Editing an antibody Fv against Cas2

The target is the CRISPR-associated endoribonuclease Cas2 from Pseudomonadota: MLIVICYDVSDDKRRLRVSDELENFGVRVQYSVFECHLDEAQFDDLHERLTGLIDDTVDKLRFYRLCGKDQAAVLIDGTGKLSQDWDYFVV

The starting Fv, numbered sequentially along its heavy (H:) and light (L:) chains, is: VH: QVQLKESGPGLVAPSQSLSITCTVSGFPVTDYFVHWVRQPPGKGLEWLGVIGYFGYTYYNSALMSRLSINRDNSKSQVFLKLNSLQTDDTAIYYCARRKKYGHRALDYWGQGTLVTVSA VL: DIQMTQSPASLSASVGETVTITCRASENIDDYLAWYQHKQGKSPQLLVYNADNLAEGVPSRFSGSGSGTQFSLKINSLQPEDFGSYYCQHYKTSRRTFGGGTKLEIK

Every structure and outcome here is a computer prediction, based on a model's rating of the interface, and none is measured.

1. The first mutant is H:G52->Y/L:K92->Y. H:G52, in CDR-H2, only grazes target D44, while L:K92, in CDR-L3, makes a backbone hydrogen bond to target R49 (unprefixed residues always belong to the target). The mutant scores far below the start, which remains the working design. The model cannot place it reliably on Cas2. Crowding by a ring where glycine stood is one possibility, but the two edits cannot be separated here.

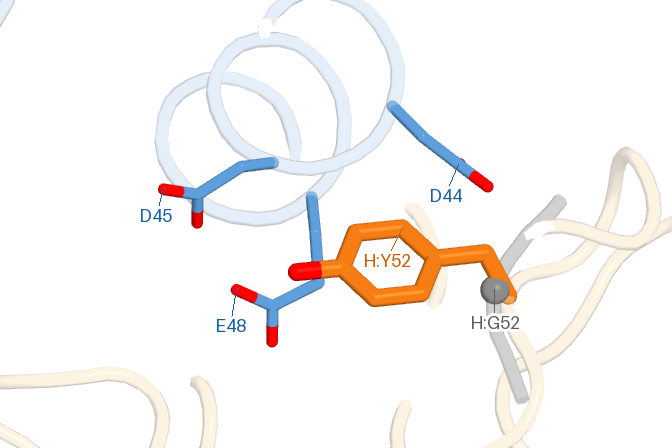
H:G52->Y is overlaid on the starting pose near D44, D45 and E48, with the old side chain gray, the new one orange and target residues blue. In every panel, a dashed line is a polar contact in that particular model; some don't hold up in repeat predictions, and the text doesn't count them.

2. H:P28->S/L:K92->Y pairs the same edit at the R49 contact with one at a CDR-H1 proline that has no lasting contact. The prediction is about level with the working design, so neither edit is kept. H:S28 stays off the target, and L:Y92 retains the bond to R49, as is plausible for a bond made by the main chain.

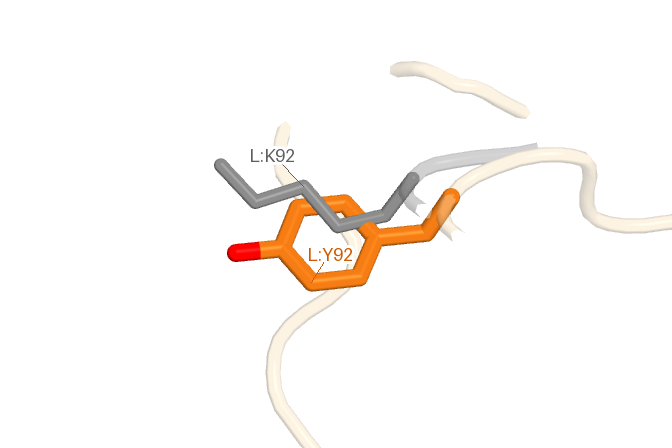
L:K92->Y is shown, with no target residue near enough to draw.

3. In H:G52->Q/L:S94->V/L:R96->L, the glycine beside D44 changes along with two CDR-L3 residues: L:S94, which hydrogen bonds to D45, and L:R96, which forms a salt bridge with E48. This mutant comes out far behind in the prediction and has no dependable pose. Valine and leucine cannot donate side-chain hydrogen bonds, so they may leave two target carboxylates poorly satisfied.

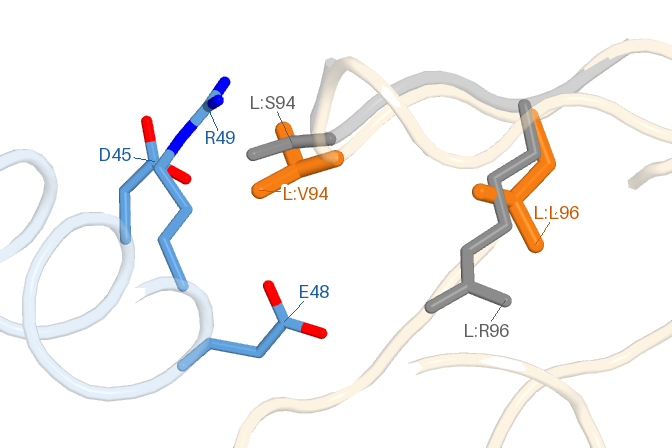
L:S94->V/L:R96->L is overlaid on the starting pose beside D45, E48 and R49.

4. H:F54->V/H:Y56->N replaces two CDR-H2 rings. H:F54 lies against F43, D44 and H47, H:Y56 rests on A41 and D44, and both bond to D44 through their backbones. The pair scores far below the working design, and its placement is uncertain. The smaller side chains probably cover too little of the target helix and may support those backbone bonds less well.

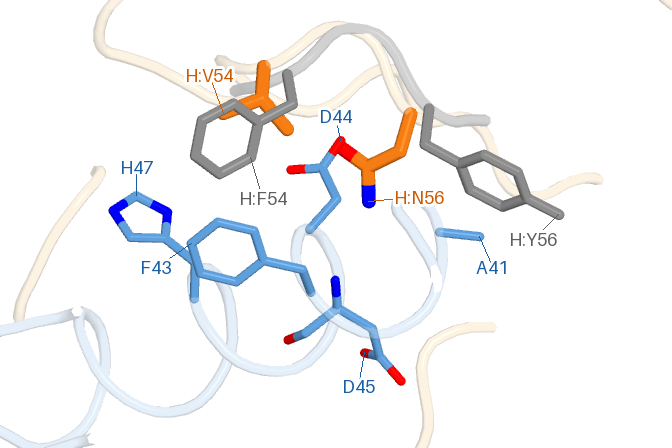
H:F54->V/H:Y56->N is laid onto the starting pose with A41, F43, D44, D45 and H47.

5. Next comes H:F33->V/H:G52->I/H:F54->Y. H:F33 of CDR-H1 leans on E48, H:G52 skims D44, and H:F54 covers F43, D44 and H47. The prediction puts the mutant far behind, without a convincing pose. A lost ring, a branched side chain in place of glycine and an added hydroxyl could each disturb the fit.

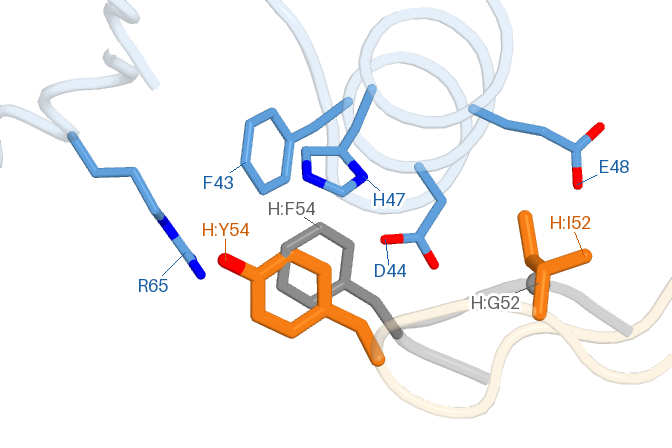
H:F54->Y/H:G52->I appears with F43, D44, H47, E48 and R65.

6. L:K92->R/L:S94->D alters the CDR-L3 residues that hydrogen bond to R49 and D45, respectively. It scores far below the working design, and the model settles on no clear arrangement. Arginine preserves the positive charge, whereas aspartate would set one acid beside another at D45. Repulsion is thus a reasonable suspect, though it is not tested alone.

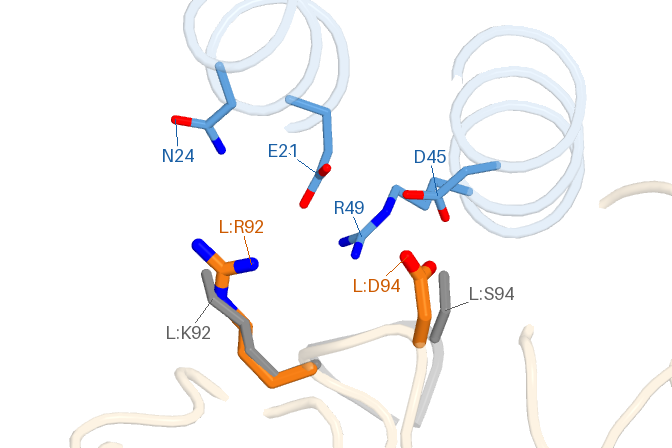
L:K92->R/L:S94->D is overlaid on the starting pose among E21, N24, D45 and R49.

7. H:G52->M/H:Y53->H/H:G55->R falls entirely within CDR-H2. Both glycines brush D44, and H:Y53 rests on H47 while its backbone bonds to D44. The mutant comes out far behind, with no trustworthy pose to inspect. Glycine permits turns that other residues strain to make, so replacing two may reshape the loop around D44.

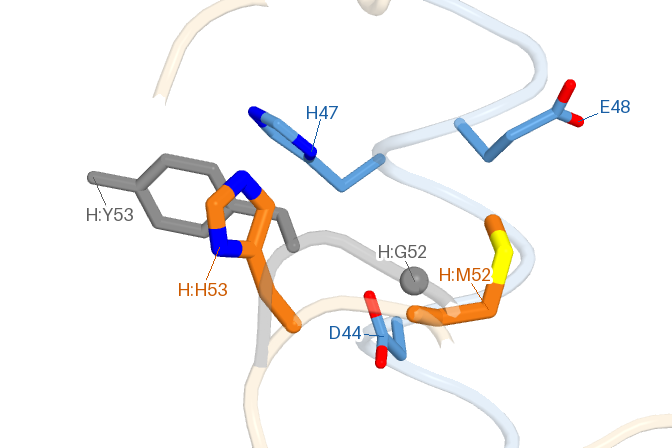
H:Y53->H/H:G52->M is laid onto the starting pose next to D44, H47 and E48.

8. H:R104->E/L:K92->W reverses a CDR-H3 charge and enlarges the light-chain residue bonded to R49. H:R104 lies across E48, R49 and target G52, forming a salt bridge with E48 while sitting near the like charge of R49. The result scores far below the working design and cannot be placed with confidence. Any attraction the glutamate gains toward R49 may be outweighed by repulsion from E48, and the tryptophan could also contribute.

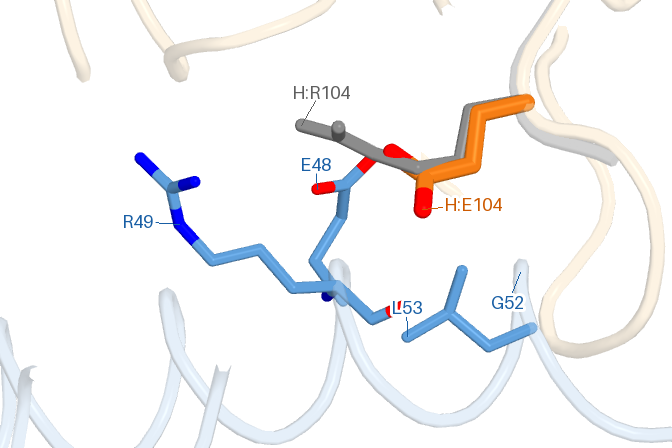
H:R104->E is overlaid on the starting pose with target E48, R49, G52 and L53.

9. H:G52->Y/H:D107->V changes the glycine that grazes D44 and a CDR-H3 aspartate with no stable target contact. This mutant scores above the start and becomes the working design, carrying both edits forward. H:Y52 now packs against D44, D45 and E48, while H:V107 stays off the target. Elsewhere, H:F33 reaches H47 and L:Y32 hydrogen bonds to R17. The new ring seems to fill spare room along the helix. Yet mutant 1 has the same tyrosine, so its value appears to depend on the accompanying edit, with the valine perhaps adjusting CDR-H3.

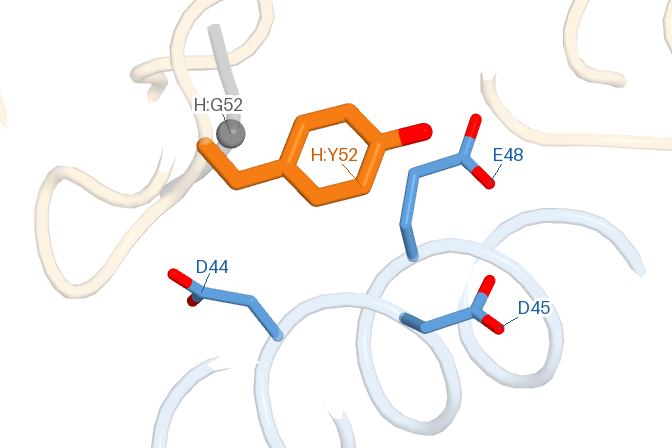
H:G52->Y is shown with D44, D45 and E48.

10. H:F33->V/H:R98->S/L:D31->S involves three loops. H:F33 touches H47 and E48, and L:D31 of CDR-L1 forms a salt bridge with R17. H:R98 of CDR-H3 pairs with the charge of E48 and hydrogen bonds to its backbone and to T51. In the prediction the mutant falls far behind, and no reliable pose emerges. The short replacements probably give up too much packing and charge pairing at once.

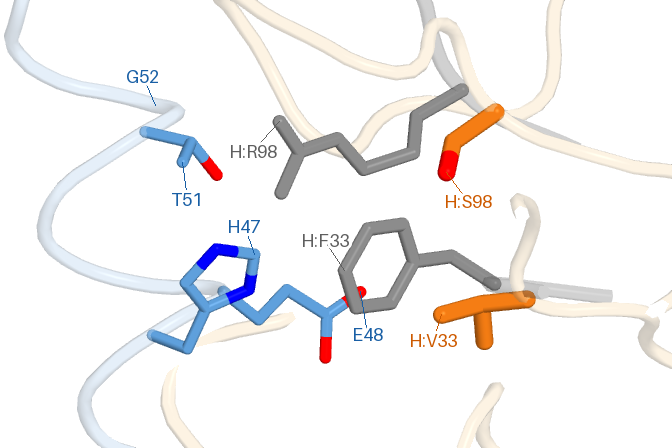
H:R98->S/H:F33->V appears with target H47, E48, T51 and G52.

11. H:K99->G/L:K92->Y replaces two lysines, one in CDR-H3 with no lasting contact and one whose backbone bonds to R49. The mutant scores far below the working design. H:G99 makes no steady contact either, L:Y92 only brushes R49, and H:F33 loses H47, although L:Y32 gains packing on L53. A more flexible CDR-H3 might shift the interface, but these modest contact changes hardly explain so large a drop.

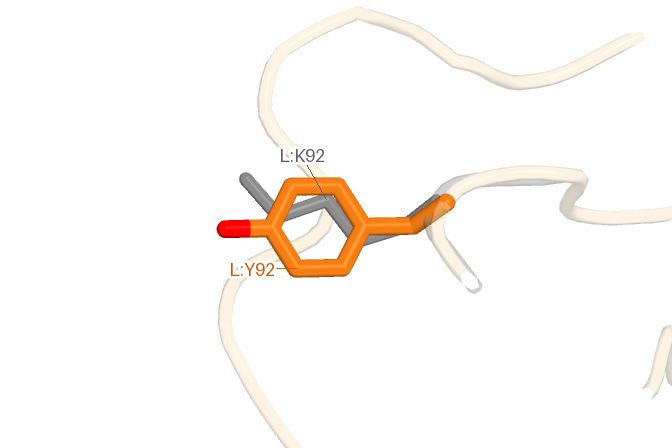
L:K92->Y is drawn without target residues, as none is close enough.

12. In H:H103->I/L:K92->L/L:T93->S, the CDR-H3 histidine starts with a backbone-to-backbone hydrogen bond to target G52. L:K92 bonds to R49, which L:T93 touches lightly. This combination comes out far behind. The light-chain replacements keep their contacts, but H:I103 merely skims target G52. H:F33 and H:Y53 also lose H47, and H:Y56 loses its bond to D44. The branched isoleucine may distort the backbone pairing, with effects that spread across the heavy chain.

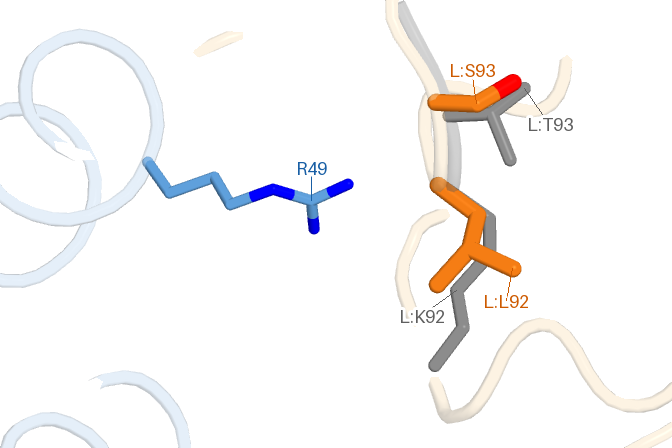
L:K92->L/L:T93->S is shown beside R49.

13. H:P28->S/H:K99->G edits two residues that have no persistent contact with Cas2. The pair scores far below the working design and yields no secure pose. Direct contacts offer no explanation. Removing proline and adding glycine both free the backbone, which may leave the loops less ready to fit, although the proline edit passes without evident cost in mutant 2.

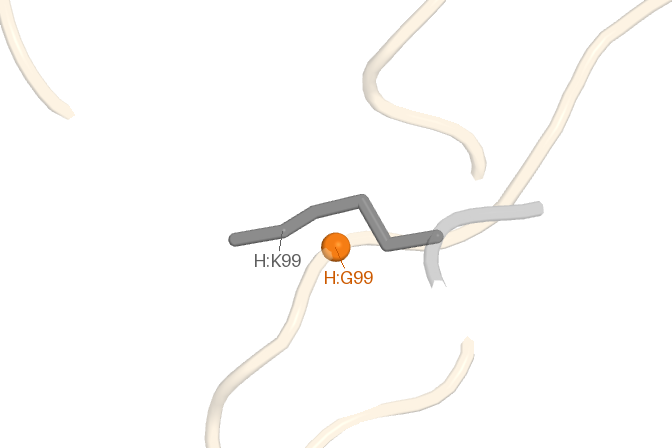
H:K99->G is shown, with no target residue within drawing range.

14. H:F54->W/H:Y56->Q/H:K100->N returns to the CDR-H2 rings. At this stage H:F54 rests on F43 and D44 and H:Y56 on A41 and D44, both with backbone bonds to D44, while H:K100 of CDR-H3 grazes T51. The prediction leaves the mutant far behind, its position unresolved. Together with mutant 4, this suggests that the original rings suit the helix, though neither position is tested alone.

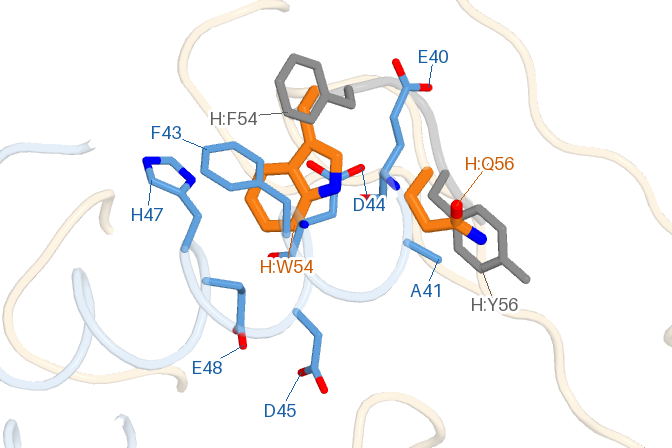
H:F54->W/H:Y56->Q is overlaid on the working design's pose with E40, A41, F43, D44, D45, H47 and E48.

15. H:Y53->R/H:R104->D/L:T93->W changes the tyrosine lying on H47, the arginine paired with E48 and the threonine skimming R49. It scores below the working design, though not drastically. H:R53 forms salt bridges with D44 and E48 and hydrogen bonds with D44 and H47, and H:F33 and H:R98 gain packing. However, H:D104 puts a negative charge near E48, H:Y52 loses E48, and H:Y56 loses its bond to D44. L:W93 still only grazes R49. The new arginine may partly offset an unfavorable acid at H:104.

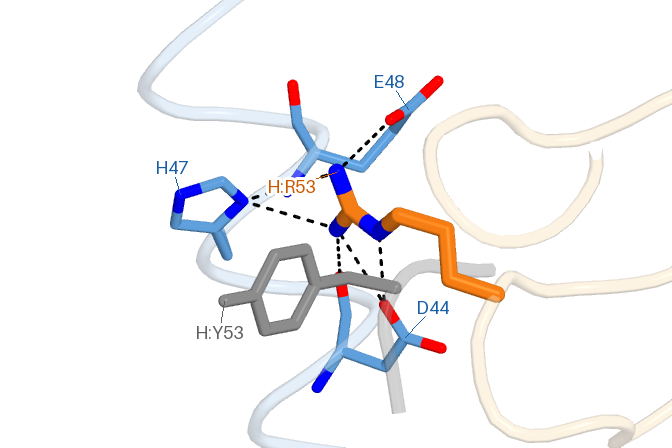
H:Y53->R appears with D44, H47 and E48.

16. H:V34->I/L:K92->Y combines a CDR-H1 valine that has no stable target contact with the lysine bonded to R49. The mutant comes out far behind, and the model finds no firm placement. Contacts do not explain this. Position H:34 usually faces the domain core, where even a slightly larger side chain could displace neighboring H:F33.

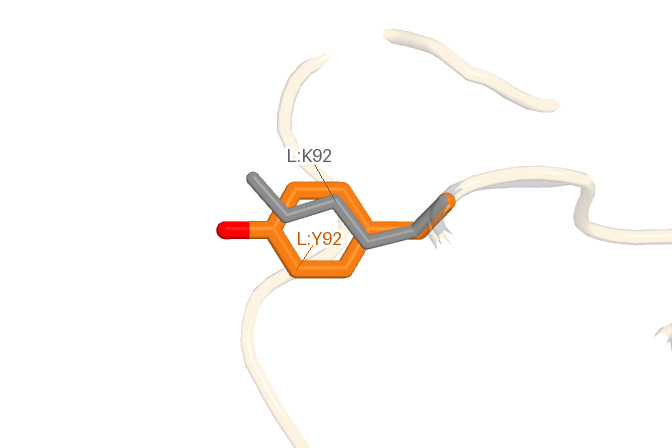
L:K92->Y is laid onto the working design's pose, with no target residue near enough to draw.

17. H:Y58->R/H:K99->G/L:K92->Y adds a CDR-H2 edit to the pair from mutant 11. H:Y58 lightly touches A41 and D45, H:K99 has no lasting contact, and L:K92 bonds to R49. This mutant comes out ahead in the prediction, and all three edits enter the working design. Neither H:R58 nor H:G99 holds a target contact, and L:Y92 keeps the backbone bond. H:F33 and H:Y53 gain packing on D44, and H:Y53 hydrogen bonds to H47. In exchange, H:F33 leaves H47, H:Y52 leaves E48 and H:F54 leaves F43. Comparison with mutant 11 shows that H:Y58->R makes the difference in this background, perhaps by reseating CDR-H2 or through longer-range attraction to the acidic helix.

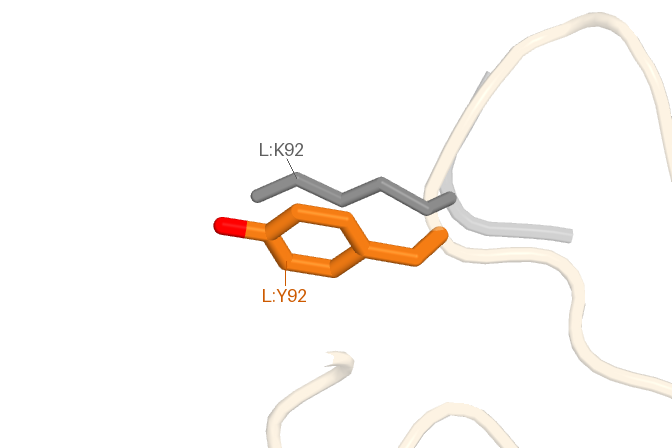
L:K92->Y is shown on its own, with no target residue close enough to include.

The best design overall is mutant 17, which carries H:G52->Y/H:Y58->R/H:K99->G/H:D107->V/L:K92->Y. It scores far above the start and has a confidently predicted interface. Its sequence is: VH: QVQLKESGPGLVAPSQSLSITCTVSGFPVTDYFVHWVRQPPGKGLEWLGVIYYFGYTRYNSALMSRLSINRDNSKSQVFLKLNSLQTDDTAIYYCARRGKYGHRALVYWGQGTLVTVSA VL: DIQMTQSPASLSASVGETVTITCRASENIDDYLAWYQHKQGKSPQLLVYNADNLAEGVPSRFSGSGSGTQFSLKINSLQPEDFGSYYCQHYYTSRRTFGGGTKLEIK

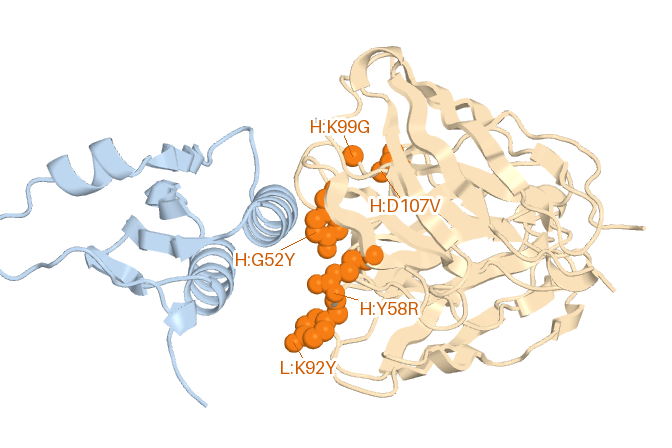
The whole final complex shows Cas2 in pale blue and the Fv in pale orange, with side chains that differ from the start as orange spheres.

Against this face of Cas2, the predictions favor aromatic cover and positive charge along an acidic helix. The rings of H:F33, H:Y52, H:Y53, H:F54 and H:Y56 cover the stretch from E40 to E48, with backbone bonds from H:Y53 and H:F54 to D44. Arginines at H:98 and H:104 pair with E48. H:Y101 lies on T51, I54 and D56, while H:G102 and H:H103 pair with the target backbone, where loop shape probably matters most. The light chain supplies an acid at L:31 for R17, a ring at L:32 for L53, and a backbone bond from L:92 to R49 that several side chains can support.

The predictions disfavor combinations that shrink the rings at H:33, H:54 and H:56, strip away salt bridges, or place acids at H:104 or L:94, opposite the target's own. Since every mutant carries several edits, these preferences are inferences. Positions without direct contacts deserve attention too: tyrosine at H:52 and glycine at H:99 each appear in mutants that score above and far below the working design, depending on the edits that accompany them.